Side-chain edits to a minibinder against a HEPN domain protein

The binder covered a largely helical surface on a RiboL-PSP-HEPN domain-containing protein from Bacteroidota, where hydrophobic side chains lay among charged ones and adjoining loops. All structures and outcomes here were computed, and none came from an assay.

Target sequence: MEERLNKAVDNYNVVISISKKAQTLTKQDKKYVSEFNLPILGKKFKDSHAEIDEYFDKLSDIILEYSFLELFASFEAIVIEKIKLASGEMKKTLNSNYNTSFPFNSYEERFVKNEDDLSSLNKILNLLENKIDNNLYDKLKIIVKYRDRLAHGKRFNEDIVLESIDETKKIMEQILDEI

Starting binder, 94 residues: DKDRFREILELLAEILKRRSSSSSSSRRRGKGSGFFFWLIFLQEFLEEAIESGSGDFPKARKAVLVFIEFILDRFGDFDPEIYEELNDIIKFLE

In silico complex, binder last:
Amino acid sequence: MEERLNKAVDNYNVVISISKKAQTLTKQDKKYVSEFNLPILGKKFKDSHAEIDEYFDKLSDIILEYSFLELFASFEAIVIEKIKLASGEMKKTLNSNYNTSFPFNSYEERFVKNEDDLSSLNKILNLLENKIDNNLYDKLKIIVKYRDRLAHGKRFNEDIVLESIDETKKIMEQILDEI
Amino acid sequence: DKDRFREILELLAEILKRRSSSSSSSRRRGKGSGFFFWLIFLQEFLEEAIESGSGDFPKARKAVLVFIEFILDRFGDFDPEIYEELNDIIKFLE
């Protein structure tokens, strides 16, 4: 199991647990609105519990979105590491026997130099197309689309299903086992 | 020699398809780490050699043989089906 993927999910669970505790405390004693510096005024709702719940529901969505981005970044880094290791070993093997590193240098440079480039995610999809289990590949496409939606600040793909952050991690682990 | 490289590409594609259709990941445990990308890069090398058309095919052939022999030495102990198929490729090229 990849420890970096576990860490991302563990961090999510800790932060969401803290958020839920703060929600409970605030519903029990409104002094926590001020103590937690919450932007909750009570002016728009006759039931302050409803206003508190609405705020913390939105916060839970934000925590999930950031946690997913951390999880995805960890997955991307692991895939790039695997590419770098394989390409580097092949380059050394070929150079030891022949004075050539083409085309392996070209492919390594494209993936390594563009780690922060959104186009590198599409390069990973293109590399994996028809090379891993088709069901896993289809799930990866959904995960990449969801990540792209978050990066552009749009929520226009409501039909994109991430079952949970745990299930997303499991899919990523299954992909890493195949590559 | 382009036809020979295309035949190898077809064999490698079949190896990868058989891996991806398997429900068991245990076939890749142990020294199998990185094997997937080694096969992918071999395919890309062969495709480039075919598409260039102007390459030195004797040098490309020898590079492919060294590459396959390295894969067999590093990964062949863990998947005997793939080991035999890569050995068949070596015999085909020799």

The binder's second helix lay across the target from Ile179 and Leu127, past Ala86 and Met90, to the loop around Pro103. Its first helix reached target Lys131, and its third ran alongside target Glu89 to Tyr98. Each variant was built on the working design, the best so far, and compared with it.

The first variant combined Glu44→Lys and Lys62→Ile. Binder Glu44 had grazed target Tyr107 and Leu127, while Lys62 had no lasting contact. This binder was predicted to bind far more weakly than the working design, and it could not be placed reliably. The new lysine may have been repelled by nearby target Arg110, though the edits were not separated.

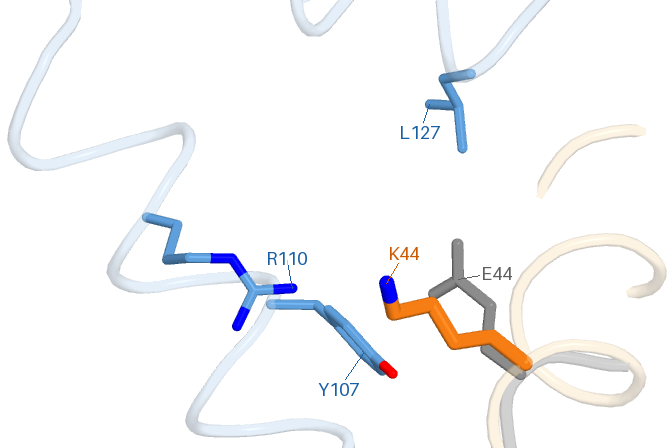
Glu44→Lys laid onto the earlier pose, with the old side chain gray, the new one orange, and target Tyr107, Arg110 and Leu127 blue. Here and below, any dashes link polar atoms that lie close in one sampled model; the text goes by what most predictions agree on, which may be fewer bonds.

Binder Phe36 sat against target Leu128, Lys131, Ile132 and Ile179. Introducing Phe36→Trp lowered the predicted affinity and left the binding position uncertain. The larger indole may not have fitted among those side chains.

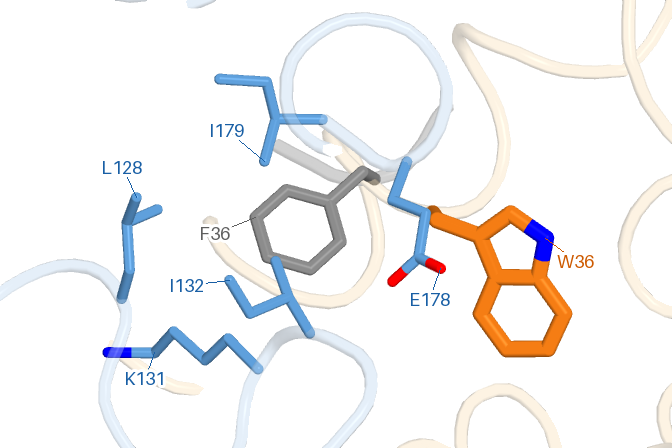
Phe36→Trp beside target Leu128, Lys131, Ile132 and Ile179.

Next, Ser25→Tyr altered a binder loop residue that brushed target Asp177, and Phe36→Ile replaced the ring beside target Leu128 and Ile179. Modelling the pair suggested poorer binding, with no dependable arrangement of the chains. A short, branched side chain might fill the ring's space badly, but the tyrosine could also have contributed.

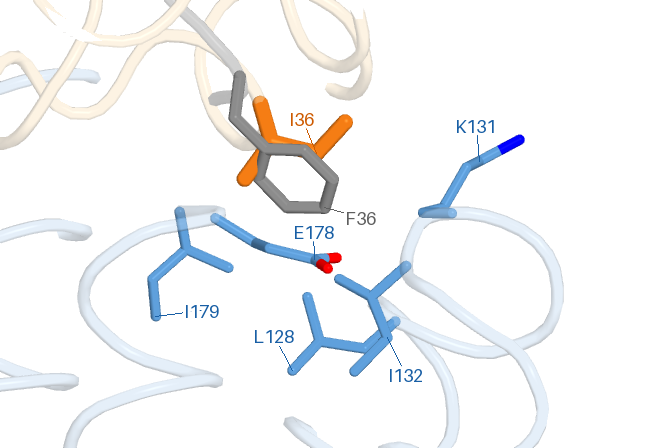
Phe36→Ile beside target Leu128, Lys131, Ile132 and Ile179.

Ser33→Leu and Glu48→Phe came together. Binder Ser33 had no regular partner, and Glu48 rested on target Phe102 and Pro103. The edits were expected to lower binding sharply, and no trustworthy complex emerged. Either the lost charge or the added hydrophobic bulk could have been responsible.

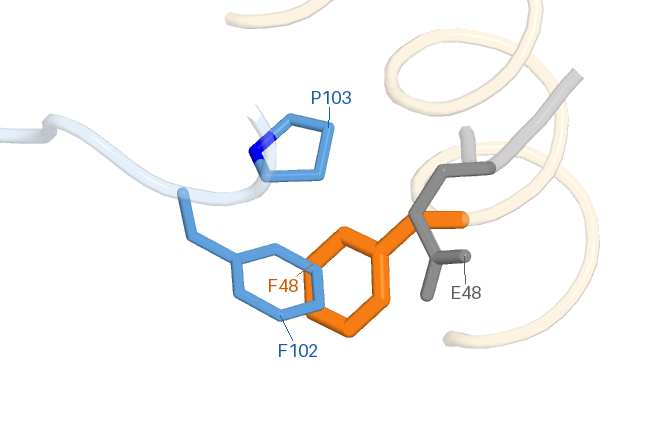
Glu48→Phe laid onto the earlier pose, near target Phe102 and Pro103.

Gly34→Ala and Phe70→Ser changed binder residues that had skimmed target Ala86 and leaned on target Thr93, respectively. This binder was computed to bind about as strongly as the working design and was not kept. Ala34 made no persistent contact, and Ser70 only grazed target Thr93 and Leu94. Binder Phe37 gained target Ala86 and Trp38 gained Thr93, while Phe45 lost Phe104. The ring at position 70 appeared dispensable, at least in this pairing.

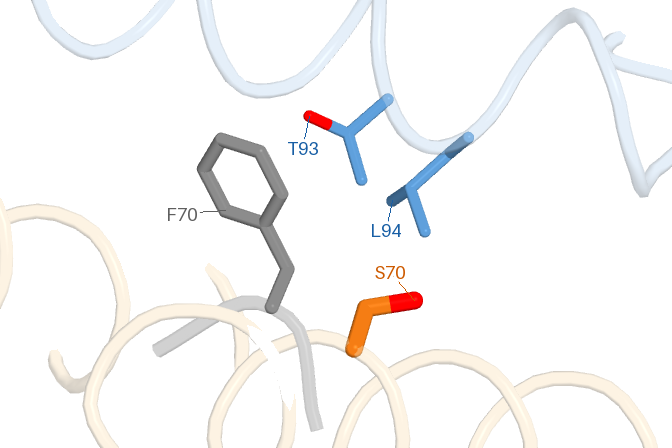
Phe70→Ser near target Thr93 and Leu94.

Binder Trp38 spanned target Ala86, Glu89 and Met90. Introducing Trp38→Leu left the predicted affinity about the same, and the working design stayed. Leucine retained only Ala86, while binder Phe37 picked up target Leu128. A smaller hydrophobic side chain was apparently enough here.

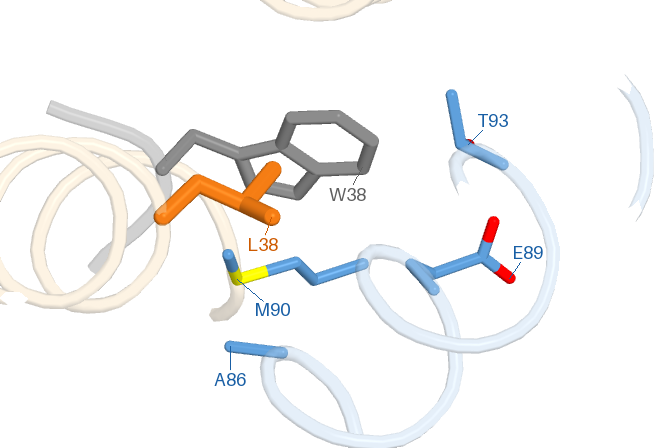
Trp38→Leu near target Ala86, Glu89, Met90 and Thr93.

Phe37→Gln replaced a binder ring nestled among target Lys82, Ile83, Leu127 and Ile179. The calculation suggested much poorer binding and gave no clear placement. A polar amide would probably pay to shed its water in this mostly hydrophobic patch without replacing the ring's packing.

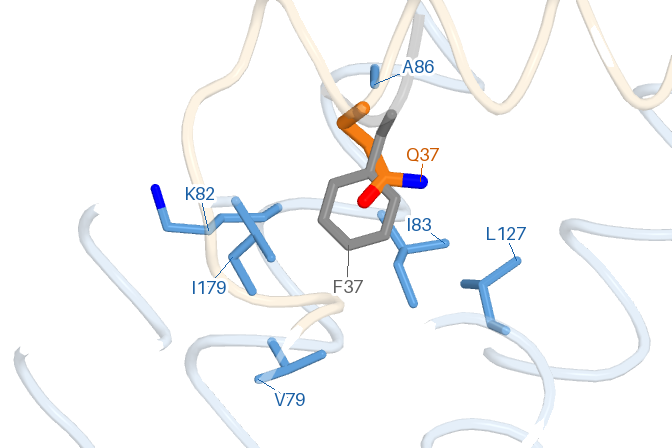
Phe37→Gln laid onto the earlier pose, among target Lys82, Ile83, Leu127 and Ile179.

Binder Arg74, on the third helix, formed a salt bridge with target Glu89. Arg74→Val was predicted to lower binding greatly, and the complex became ill-defined. Valine has neither the reach nor the charge to pair with glutamate, so the lost bridge was the likely cause.

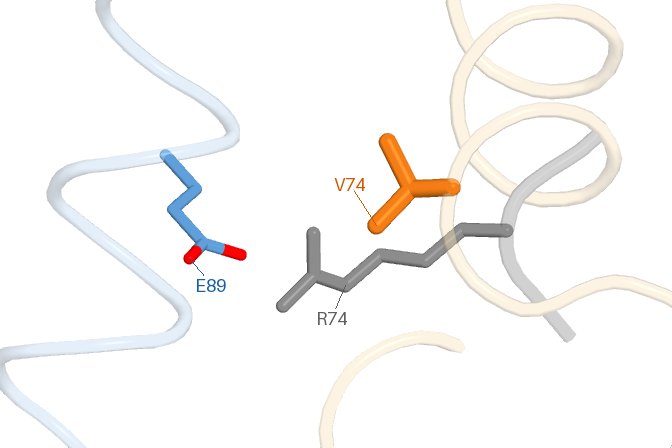
Arg74→Val laid onto the earlier pose, opposite target Glu89.

Phe36→Tyr added a hydroxyl to the binder ring lying against target Leu128, Lys131, Ile132 and Ile179. This binder was modelled as binding more weakly than the working design, without a settled position. The site may have offered the hydroxyl neither room nor a hydrogen-bond partner.

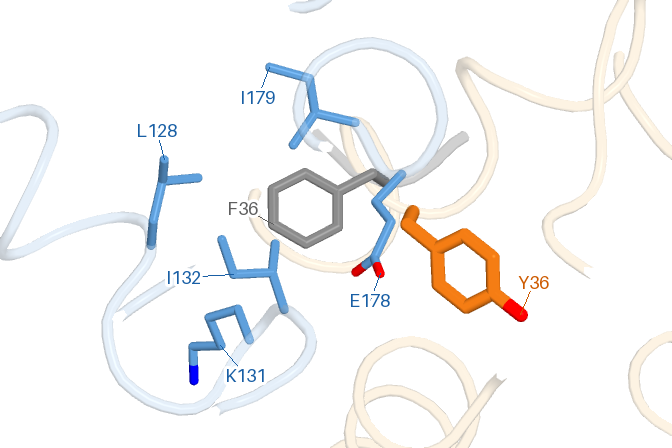
Phe36→Tyr laid onto the earlier pose, beside target Leu128, Lys131, Ile132 and Ile179.

Gly34→Leu and Phe70→Glu revisited the binder positions that brushed target Ala86 and rested on target Thr93. Introducing them raised the predicted affinity, and both entered the working design. Leu34 lay against target Ala86 and Glu89, and Glu70 kept the Thr93 contact. Binder Arg27 gained target Glu178, Phe37 gained Ala86 and Trp38 gained Thr93, while Phe45 lost Phe104. Those last three shifts had also accompanied the alanine and serine pair, so they probably did not explain the gain. Leucine's longer reach and glutamate's fit to a polar edge were both plausible reasons, and neither was tested alone.

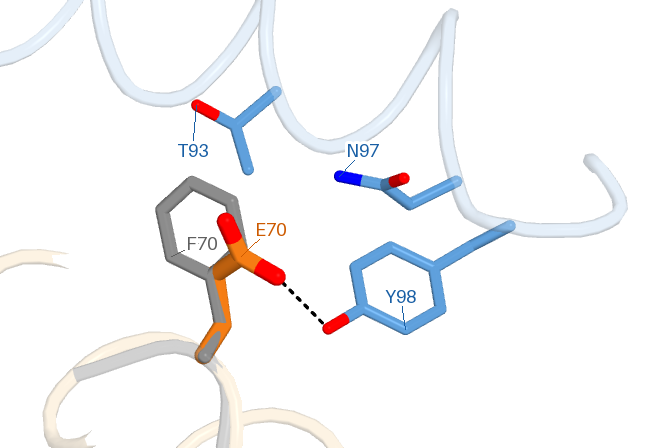
Phe70→Glu near target Thr93, Asn97 and Tyr98, with the old binder laid onto the new pose.

Phe36→Asp was then combined with Trp38→Met. Binder Phe36 now touched target Leu128, Lys131 and Ile179, while Trp38 covered Ala86, Glu89, Met90 and Thr93 and hydrogen-bonded to the Ala86 backbone. Modelling suggested far poorer binding, with no reliable pose. Since position 38 had earlier tolerated leucine, a charge in the hydrophobic site at 36 was the stronger suspect, although methionine also gave up the hydrogen bond.

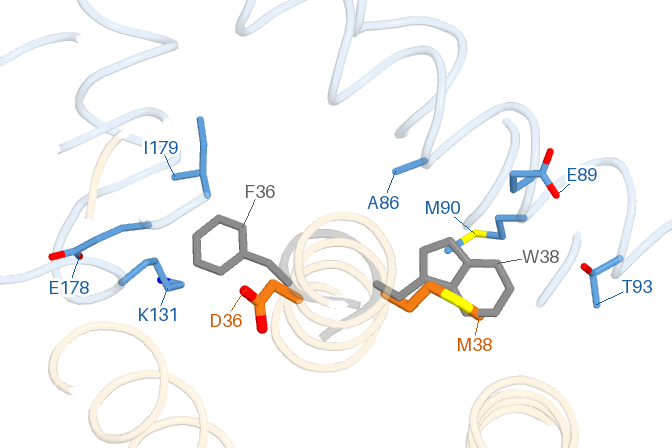
Trp38→Met and Phe36→Asp laid onto the earlier pose, near target Ala86, Met90, Lys131 and Ile179.

Leu42→Arg and Glu44→Arg both fell on the second helix, where binder Leu42 had no stable target contact and Glu44 lay against target Tyr107. They were expected to lower binding steeply, and the binder's location was unresolved. As with the earlier lysine, a positive charge at 44 may have been repelled by target Arg110, but losing Leu42 could also have disturbed the binder's fold.

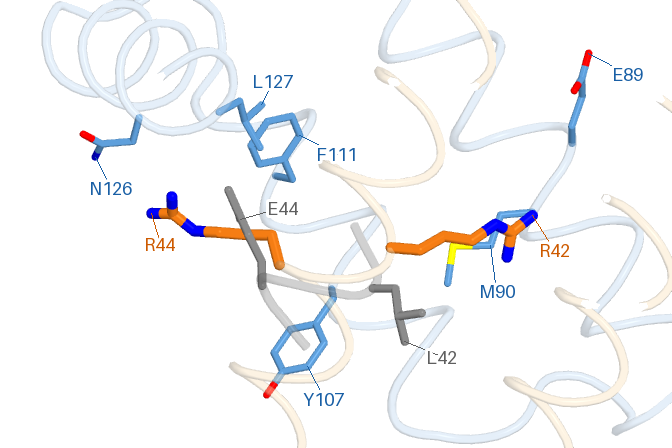
Glu44→Arg and Leu42→Arg near target Glu89, Met90, Tyr107 and Leu127.

Leu16→Phe changed a first-helix binder residue resting on target Lys131. This binder was predicted to bind more strongly than the working design and took its place. Phe16 still lay on Lys131, which gained a hydrogen bond from binder Gln43. Binder Leu34 reached target Leu85, and Arg27 lost Glu178. The flat ring may have cradled the lysine's long side chain better.

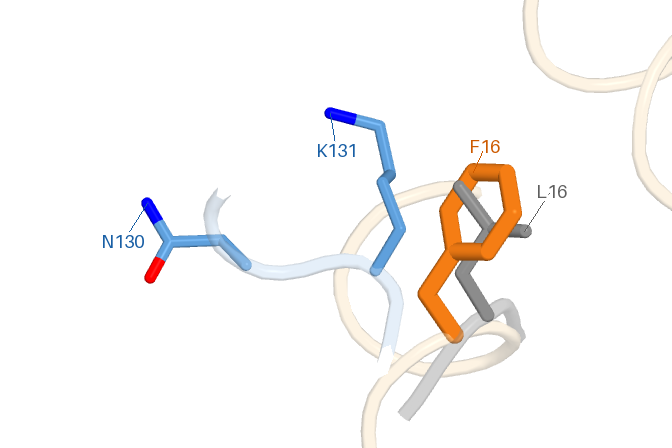
Leu16→Phe near target Asn130 and Lys131.

Binder Ala60, on the third helix, had no consistent target contact. Introducing Ala60→Tyr raised the computed affinity, and the edit was carried forward. Tyr60 reached target Pro103, binder Arg74 added packing against target Glu89, and Leu34 let go of Leu85. Aromatic rings pack well on proline, so extending the interface at this loop probably helped.

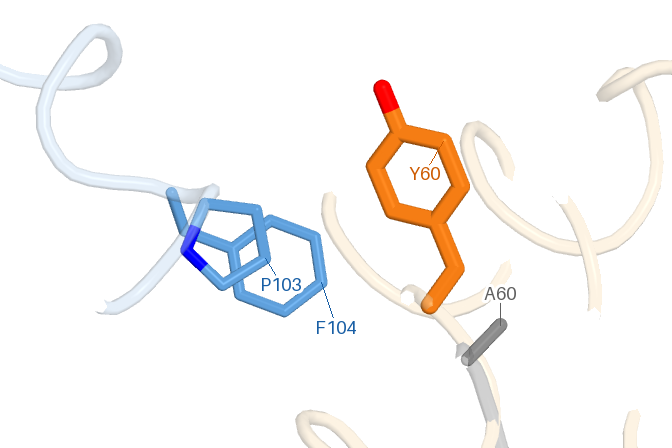
Ala60→Tyr near target Pro103 and Phe104, with the old binder laid onto the new pose.

Phe36→Ile was next tried alone, replacing the binder ring against target Leu128, Lys131 and Ile179. The prediction suggested much poorer binding. Isoleucine kept Lys131 and Ile179 but missed Leu128. Binder Arg19 and Trp38 lost their hydrogen bonds to the backbone of target Glu178 and Ala86, and Leu34 traded Glu89 for Leu85. New contacts from binder Ser20 to target Asn130 and Asn134 did not compensate. The ring's shape seemed to matter for seating the binder, beyond its hydrophobicity.

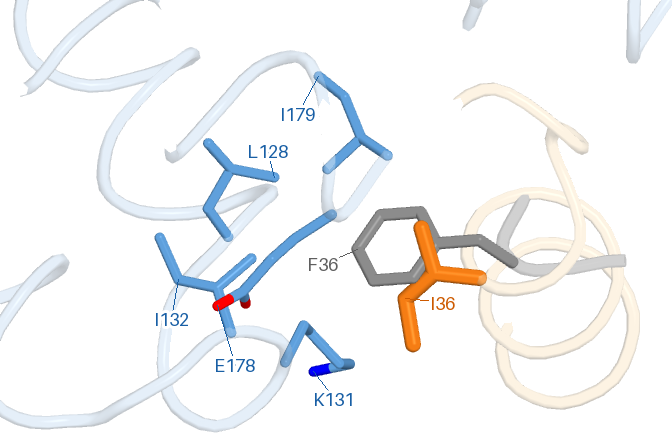
Phe36→Ile beside target Leu128, Lys131, Ile132 and Ile179.

Ser20→Val and Phe36→Asn altered the binder residue touching target Ile132 and the ring against target Leu128, Lys131 and Ile179. Together they were predicted to lower binding severely, leaving no credible pose. A small polar residue at 36 probably left that site unfilled, though valine's share was unknown.

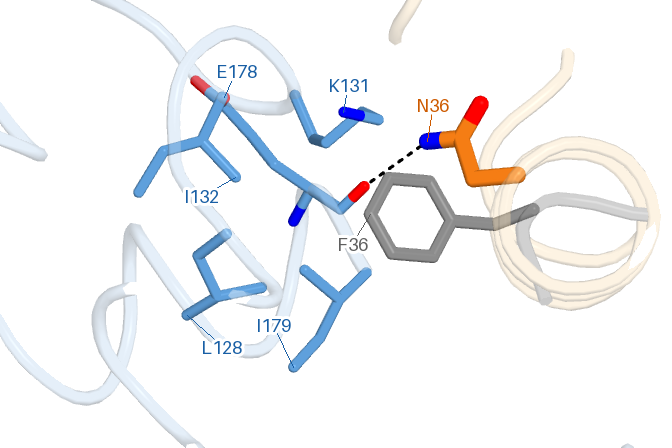
Phe36→Asn beside target Leu128, Lys131, Ile132 and Ile179.

The best design overall carried Leu16→Phe, Gly34→Leu, Ala60→Tyr and Phe70→Glu. It was predicted to bind far better than the starting binder, with a confidently modelled interface.

Final binder: DKDRFREILELLAEIFKRRSSSSSSSRRRGKGSLFFFWLIFLQEFLEEAIESGSGDFPKYRKAVLVFIEEILDRFGDFDPEIYEELNDIIKFLE

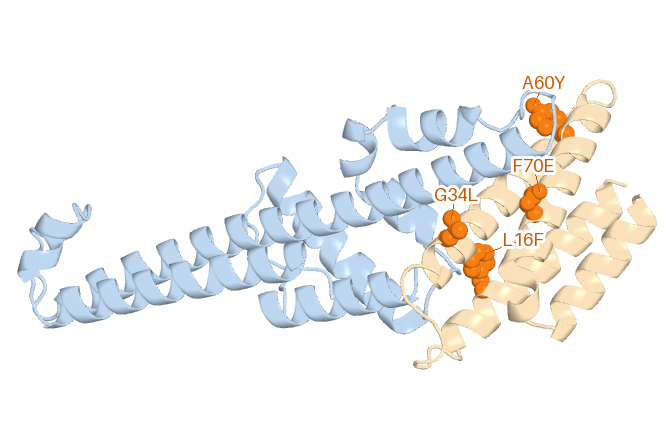
The final complex, with the target pale blue, the binder pale orange, and side chains differing from the start as orange spheres.

For this target, the predictions favored a hydrophobic second helix, with binder Phe36 against target Leu128, Lys131 and Ile179, and Phe37 against Ile83 and Leu127. Binder Phe41 and Phe45 covered target Met90 but were never varied. Position 38 accepted tryptophan or leucine. At the margins, the predictions favored aromatic rings at 16 and 60, facing target Lys131 and Pro103, and the pair of Leu34 on Ala86 with Glu70, which hydrogen-bonded to target Asn97 in the final model.

They also favored complementary charges: binder Arg74 opposite target Glu89 and, on the weaker evidence of paired edits, Glu44 and Glu48, which both bridged to target Arg110 in the final model. They argued against every replacement tried for Phe36, a polar residue at 37, removing the arginine at 74 and, more tentatively, a positive charge at 44.